Engineer: The target is a bacterial nucleoid-associated protein: MFNKLKQIKDLRNQAKTMQAQLAEIVVVGKGNGGKIMVTLDGNQVVQGVKVEEGQSTSEIENGFKNAMQDATKQLQREMAMKMKDLGGLEAFKEMLG

The starting binder is a nanobody, numbered sequentially along its chain: QVQLQESGGGLVQPGGSLRLSCAASGLTSRSSPVGWFRQAPGKEREFVAMILWRGISPDYADSVKGRFTISRDNGKNTVYLQMDSLKPEDTAVYYCAAAPKLTPYYLDPEKWDSWGQGTQVTVSS

Backbone model:
């Protein structure tokens, strides 16, 4: 019983550490030539959105979609580079929990 | 307290190169951006480049892409701006700046909390 409680506590601490490490990975996705920008962190939380004035609803909708696609691609690259720096897939999986 | 100190400005001929340095201390987050802005006489301060304090994906103003490179040295807490193929239009006071976190409004100088004193770059024959 006490070993299970310690295992649960250790897993929670690893998850908190992973969340903090992922939060330090931040990317900027751009749409409509930079008229729409989003910031996305490694936990896939959108931290902020910029929409320049003077765009139609359709332009904003398409630009946001493109900005999120751009941010997601950048995040995938940053995560892959982090995995390489940490010494491969197993180290990266352990960081993620 | 974030403290920023620029160095490396000077006079160069068109086509020349300079490397600016920004010694930075007191940054508390790895997602803190550090960047460069510049202000020519009679103009507003404009974005040049930025890098996350611990990040790896820099960004640049369109006017300097391919000519300027921002980088950092983890061991010296220093951010650099390598400026190549300099033009007379690059003449300005260059400021190092920092903010507590990256936002999508990083092109706006009003969104940056800490500033250095500036270093003059003059590109002239």
């Amino acid at each position: 019983m006490f070993n299970k409680l310690k295992q649960i506590k250790d897993l929670r601490n690893q998850a908190k550490t992973m969340q903090a490490q992922l939060a330090e990975i931040v990317v900027v996705g751009k749409g409509n030539g930079g008229k729409i920008m989003v910031t996305l962190d490694g936990n896939q939380v959108v931290q902020g959105v910029k929409v320049e004035e003077g765009q139609s609803t359709s332009e904003i909708e398409n630009g946001f979609k493109n900005a999120m696609q751009d941010a997601t691609k950048q995040l995938q690259r940053e995560m892959a580079m982090k995995m390489k720096d940490l010494g491969g897939l197993e180290a990266f999986k352990e960081m993620l929990g | 307290q974030v403290q920023l100190q620029e160095s490396g400005g000077g006079l160069v001929q068109p086509g020349g190169s300079l490397r600016l340095s920004c010694a930075a201390s007191g940054l508390t987050s790895r997602s803190s951006p550090v960047g460069w802005f510049r202000q020519a006489p009679g103009k507003e301060r404009e974005f040049v480049a930025m890098i996350l304090w611990r990040g790896i994906s820099p960004d640049y103003a369109d006017s300097v892409k391919g000519r300027f490179t921002i980088s950092r040295d983890n061991g010296k807490n220093t951010v650099y701006l390598q400026m190549d193929s300099l033009k007379p239009e690059d003449t300005a006071v260059y400021y190092c700046a920092a903010a507590p976190k990256l936002t999508p409004y990083y092109l706006d100088p009003e969104k940056w909390d800490s500033w250095g004193q500036g270093t003059q770059v003059t590109v002239s024959s």

Analyst: All structures and binding effects here are model predictions, and experiments might show something different.

Engineer: What happens when the binder gets S31D in CDR1 and I56D in CDR2?

Analyst: Ser31 has a backbone hydrogen bond to the target's Glu24, and Ile56 rests against its Glu78. Predicted binding is reduced. Asp31 finds a hydrogen bond to the target's Ile25 backbone, but Asp56 puts a negative charge beside Glu78, and that repulsion probably contributes. The starting design remains the parent.

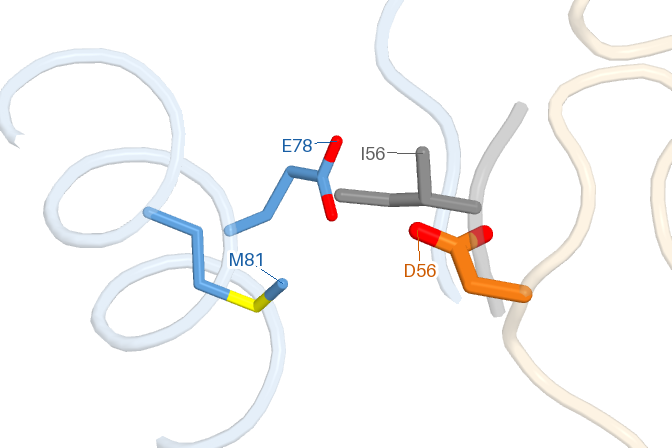
I56D beside the target's Glu78 and Met81, with the old side chain gray, the new one orange and target residues blue. Here and below, any dashes link polar atoms that lie close in one sampled model; only those that persist from model to model count as bonds in the text.

Engineer: What about D59N in CDR2 with Y105V in CDR3?

Analyst: Asp59 forms a salt bridge with the target's Lys30, and Tyr105 lies against its Lys50. Computed binding goes down sharply, and no reliable bound arrangement emerges. Asparagine lacks the charge and valine the broad ring, so either loss could be responsible.

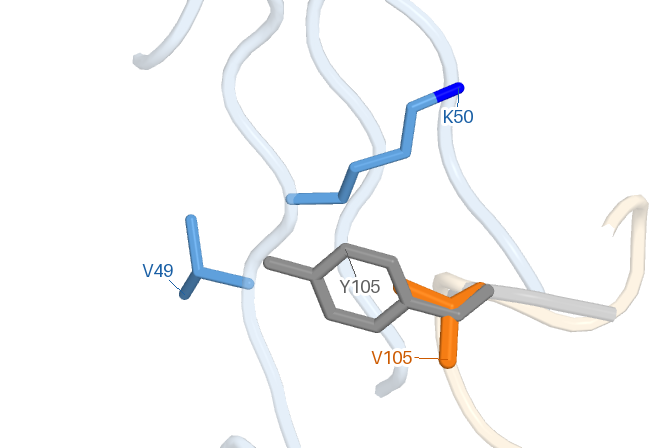
Y105V with the target's Val49 and Lys50.

Engineer: And S57G in CDR2 with P104L in CDR3?

Analyst: Ser57 hydrogen-bonds to the target's Glu78, while Pro104 nestles among its Met37, Thr39, Gly48, Val49 and Lys50. The pair is computed to be strongly unfavorable, with the binder's placement left uncertain. Glycine removes a hydroxyl, and leucine may fit poorly where the compact proline sits. Neither change is kept.

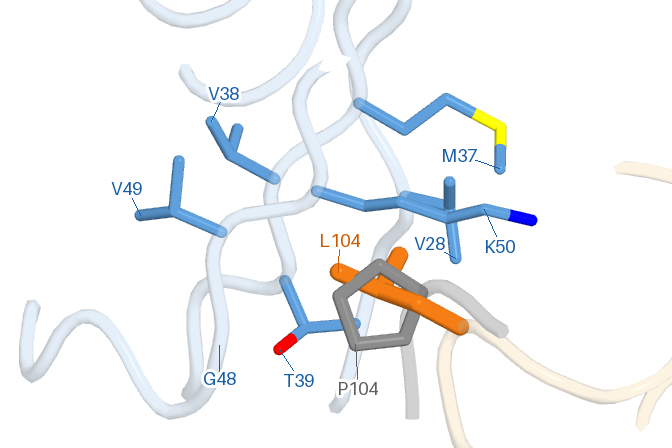
P104L among the target's Val28, Met37, Val38, Thr39, Gly48, Val49 and Lys50.

Engineer: How does I56V do alongside L102P in CDR3?

Analyst: Ile56 contacts the target's Glu78, and Leu102 covers Val26, Val28 and Thr39 on the target's strands. The modelled interaction gets weaker. Val56 gains a backbone hydrogen bond to Glu78 and contact with the target's Met81, but Pro102 reaches only Val26. The lost nonpolar coverage is a likely cost.

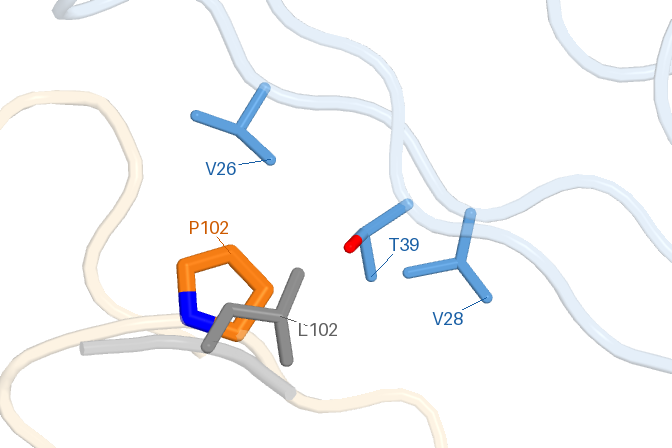
L102P facing the target's Val26, Val28 and Thr39.

Engineer: Suppose I56V comes with P58T, also in CDR2.

Analyst: Ile56 again starts against the target's Glu78, and Pro58 has no lasting contact. Predicted binding is improved, and this mutant becomes the parent. Val56 makes the same Glu78 bond and Met81 contact, while the binder's Arg30 now meets the target's Lys82 and forms a salt bridge with its Asp85. Thr58 stays off the target. The loop may settle better against the helix, though the credit can't be divided.

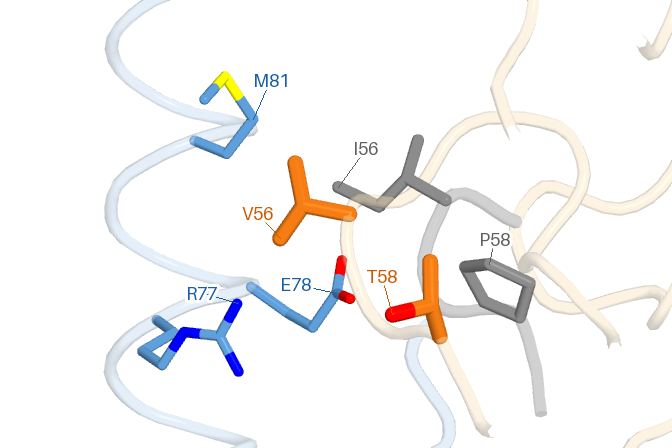
I56V and P58T, with the target's Arg77, Glu78 and Met81.

Engineer: What do S31I and Y105F do to that parent?

Analyst: Ser31 now hydrogen-bonds to the backbone of the target's Glu24 and Val26, and Tyr105 leans on its Lys50. Computed binding goes down. The binder shifts, and its Arg30 trades Asp85 for Glu24. Phe105 keeps the Lys50 contact, whereas Ile31 touches its neighbors without hydrogen-bonding, which suggests the serine hydroxyl matters.

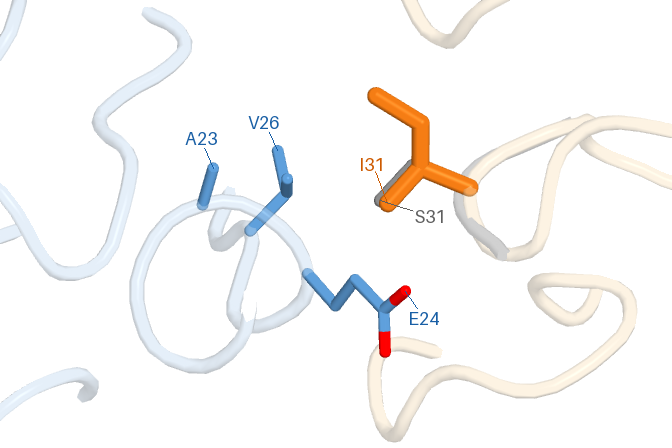
S31I near the target's Ala23, Glu24 and Val26, with the old binder laid onto the new pose.

Engineer: And S31G with G55Y in CDR2?

Analyst: Ser31 has those same bonds, and Gly55 only grazes the target's Glu78. This combination is computed to be unfavorable. Tyr55 reaches the target's Ile25, but Gly31 hardly meets Glu24, and the binder loses both Arg30's salt bridge and Val56's hydrogen bond. The added ring apparently can't make up for that.

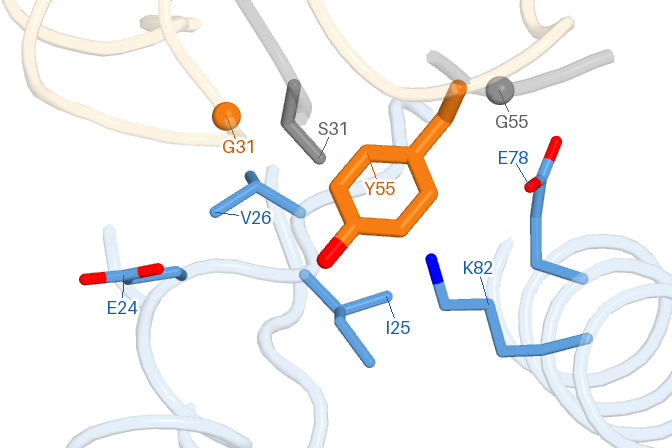
S31G and G55Y, with the target's Glu24, Ile25, Val26, Glu78 and Lys82.

Engineer: What if D59N is paired with L102F?

Analyst: Asp59 pairs with the target's Lys30, and Leu102 lies across its Val26, Val27 and Val28. The modelled interaction gets much weaker, and the binder moves. Asn59 makes no salt bridge, and Phe102 contacts Val26 and Thr39 instead of the whole valine stretch. Both mutants containing D59N fall steeply in the predictions, hinting that the charge matters, though neither isolates it.

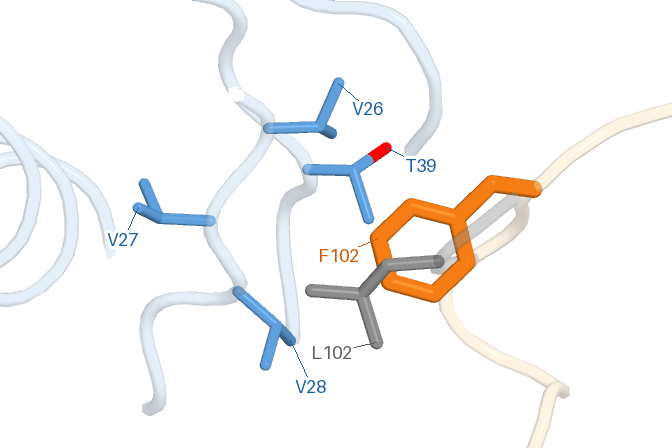
L102F against the target's Val26, Val27, Val28 and Thr39.

Engineer: How about V56G with T103S in CDR3?

Analyst: Val56 touches the target's Met81 and bonds through its backbone to Glu78, while Thr103 just brushes the target's Thr39. Predicted binding is reduced. Ser103 behaves like the threonine, but Gly56 gives up both interactions, and the binder's Arg30 leaves Asp85. Glycine probably leaves the loop too loose and too bare against the helix.

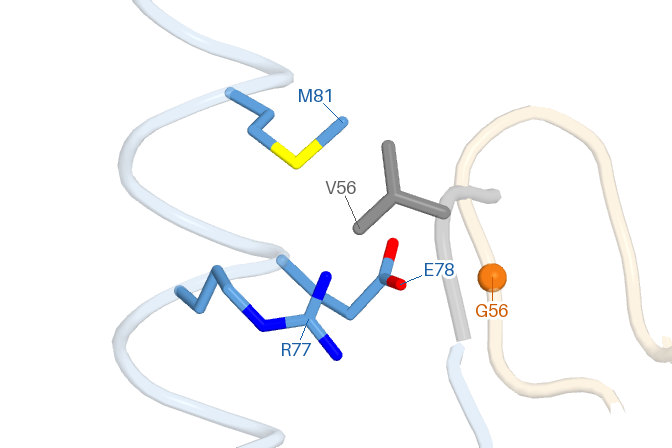
V56G near the target's Arg77, Glu78 and Met81.

Engineer: What comes of T103D and Y105P together?

Analyst: Thr103 is only marginally in touch with the target's Thr39, and Tyr105 rests on its Lys50. Computed binding drops steeply. No dependable complex is predicted, so contacts can't explain it. Proline might distort CDR3 as well as removing the ring, and the new charge could also be at fault.

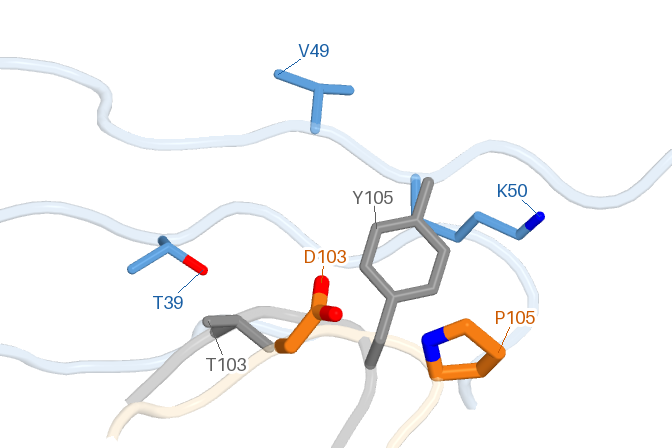
Y105P and T103D, with the target's Thr39, Val49 and Lys50.

Engineer: And aspartate at two sites, V56D and Y105D?

Analyst: Val56 sits against the target's Glu78 and Met81, and Tyr105 against its Lys50. The result is computed to be highly unfavorable. Asp56 keeps valine's contacts but brings negative charge next to Glu78, and the binder's Ser57 loses a hydrogen bond there. Asp105 scarcely reaches Lys50 despite the opposite charge, so a ring along the lysine's carbon chain seems more useful.

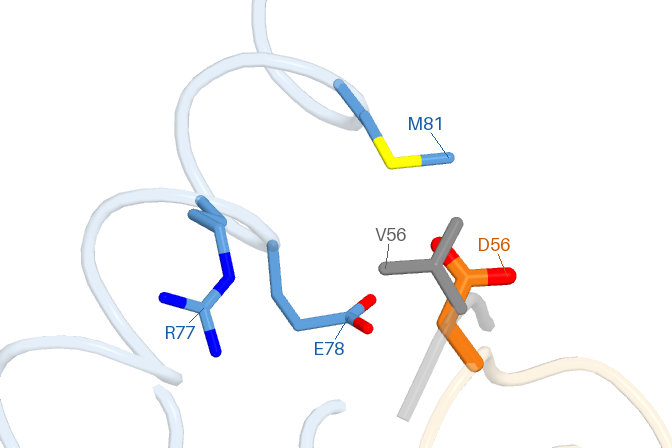
V56D beside the target's Arg77, Glu78 and Met81.

Engineer: What about S29A in CDR1 with L52S in CDR2?

Analyst: Ser29 skims the target's Glu24, and Leu52 skims its Val26 and Glu78. Predicted binding is greatly reduced. Neither new residue holds a contact, and the binder's Arg30 loses Lys82 and Asp85, while its Ser31 loses the Glu24 bond. Such light original contacts don't explain so large an effect, though Leu52 may help support the loops.

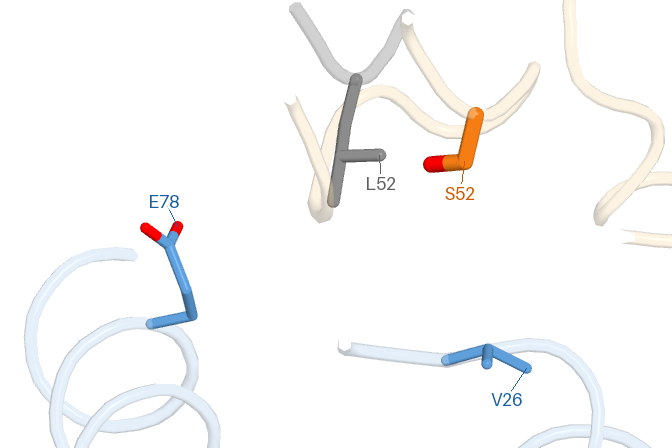
L52S with the target's Val26 and Glu78.

Engineer: How does the mutant with R30F in CDR1 and S57T fare?

Analyst: Arg30 touches the target's Lys82 and forms the Asp85 salt bridge, and Ser57 hydrogen-bonds to its Glu78. The modelled interaction gets stronger, making this the new parent. Phe30 spreads over Met81, Lys82 and Asp85, and Thr57 preserves the Glu78 bonds. The binder's Val56 also gains contact with Arg77, and its Lys101 with Gln47. Covering the helix with a ring may outweigh the salt bridge, although threonine could share the credit.

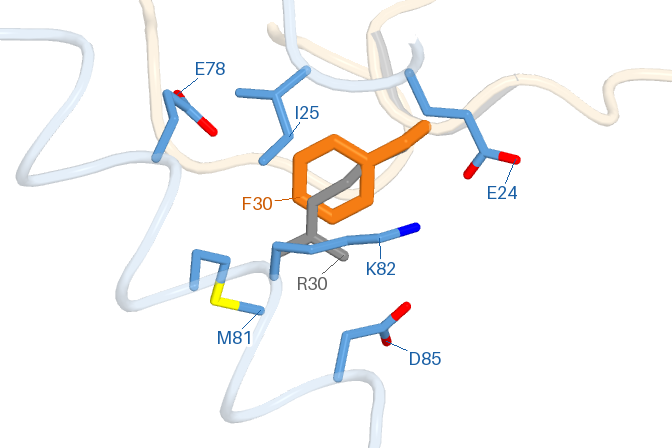
R30F with the target's Glu24, Ile25, Glu78, Met81, Lys82 and Asp85.

Engineer: What follows from P100E and T103S, both in CDR3?

Analyst: Pro100 has no persistent contact, and Thr103 grazes the target's Thr39. Predicted binding is essentially unchanged, so the parent stays. Glu100 remains off the target and Ser103 at its margin, though the binder's Tyr105 loses a hydrogen bond to the target's Val49 backbone. This tolerance of serine points to V56G as the main cost in the earlier pairing.

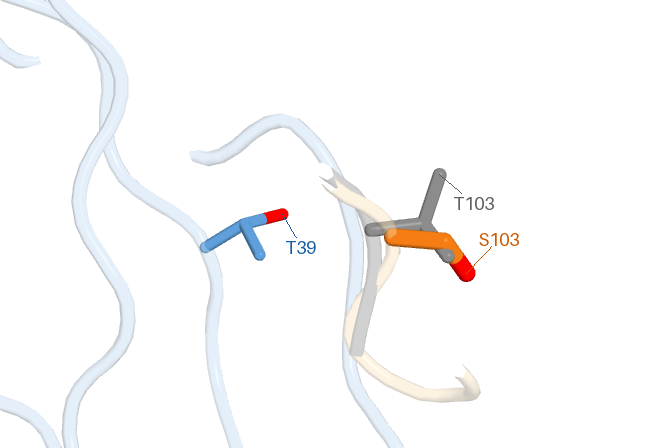
T103S next to the target's Thr39.

Engineer: And R54K in CDR2 with T103H?

Analyst: Arg54 lightly touches the target's Met81 and Asp85, and Thr103 its Thr39. Computed binding goes down. Both replacements keep those faint contacts, but the binder's Leu102 loses Val26 and its Tyr105 loses the Val49 bond. The bulkier histidine might disturb CDR3, though the contacts don't settle which change is responsible.

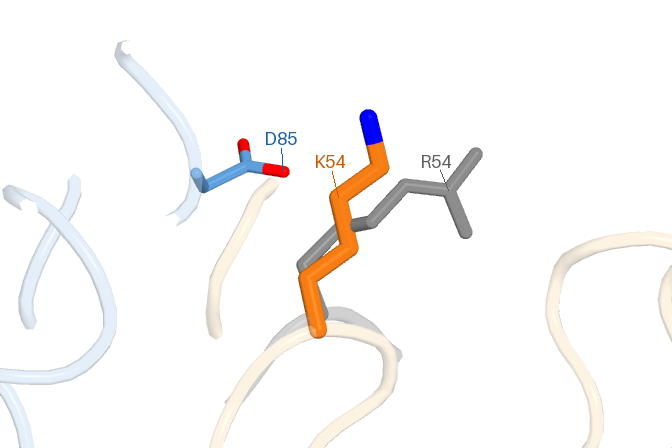
R54K near the target's Asp85.

Engineer: What happens with F30M and, in CDR3, Y106N?

Analyst: Phe30 covers the target's Met81, Lys82 and Asp85, and Tyr106 covers its Val28 and Met37. The modelled interaction gets far weaker. Met30 contacts Lys82 and the target's Met95 instead, Asn106 has no stable partner, and the binder's Lys101 lets go of Gln47. A small polar residue probably can't replace a ring on that nonpolar patch, though the loss of Phe30 may count too.

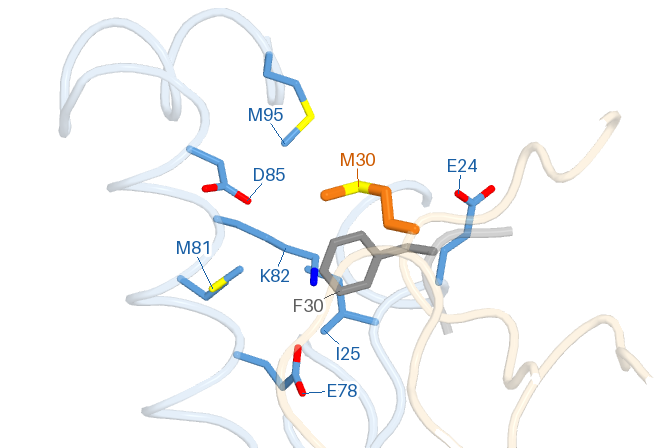
F30M with the target's Glu24, Ile25, Glu78, Met81, Lys82, Asp85 and Met95.

Engineer: And T103S with L107Q, also in CDR3?

Analyst: Thr103 brushes the target's Thr39, and Leu107 its Met37 and Lys50. Computed binding stays about level, and the parent is retained. Ser103 and Gln107 still only skim the surface, and the binder's Tyr105 again loses its Val49 bond. These edge positions seem to accept modest polar replacements.

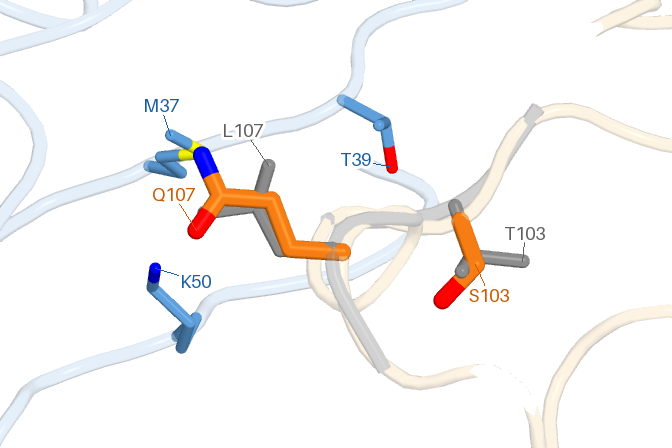
L107Q and T103S, with the target's Met37, Thr39 and Lys50.

Engineer: Which design is best overall?

Analyst: The one carrying R30F, I56V, S57T and P58T. Its predicted binding is much improved over the start, with moderate confidence in the modelled interface. Its sequence is: QVQLQESGGGLVQPGGSLRLSCAASGLTSFSSPVGWFRQAPGKEREFVAMILWRGVTTDYADSVKGRFTISRDNGKNTVYLQMDSLKPEDTAVYYCAAAPKLTPYYLDPEKWDSWGQGTQVTVSS

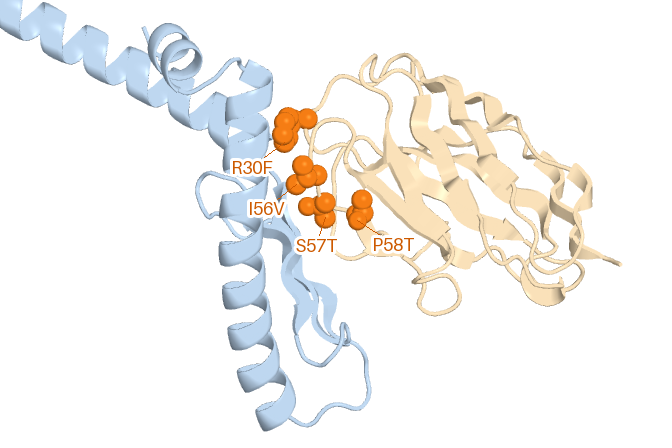
The final complex, with the target pale blue, the binder pale orange and the side chains that differ from the start as orange spheres.

Engineer: So what does this target want from a binder?

Analyst: Along the target's helix, the predictions favor an aromatic ring at binder position 30 over Met81, Lys82 and Asp85, a small branched nonpolar residue at 56 against Arg77 and Met81, and a hydroxyl at 57 for Glu78. They also favor keeping Ser31 to bond with the backbone of the target's Glu24 and Val26, and Asp59 to pair with its Lys30.

On the strands, they favor the original CDR3: Lys101 at the target's Gln47, Leu102 across Val26 to Val28, compact Pro104 between Met37, Thr39 and residues 48 to 50, Tyr105 along Lys50, and Tyr106 over Val28 and Met37. Binder positions 100 and 107 show some latitude, and 103 accepts serine.

The predictions argue against negative charge or glycine at 56, removing the hydroxyl at 31 or the charge at 59, shrinking Leu52, and replacing Leu102, Pro104 or the rings at 105 and 106. Since the changes come in pairs, each of these single-position preferences is an inference.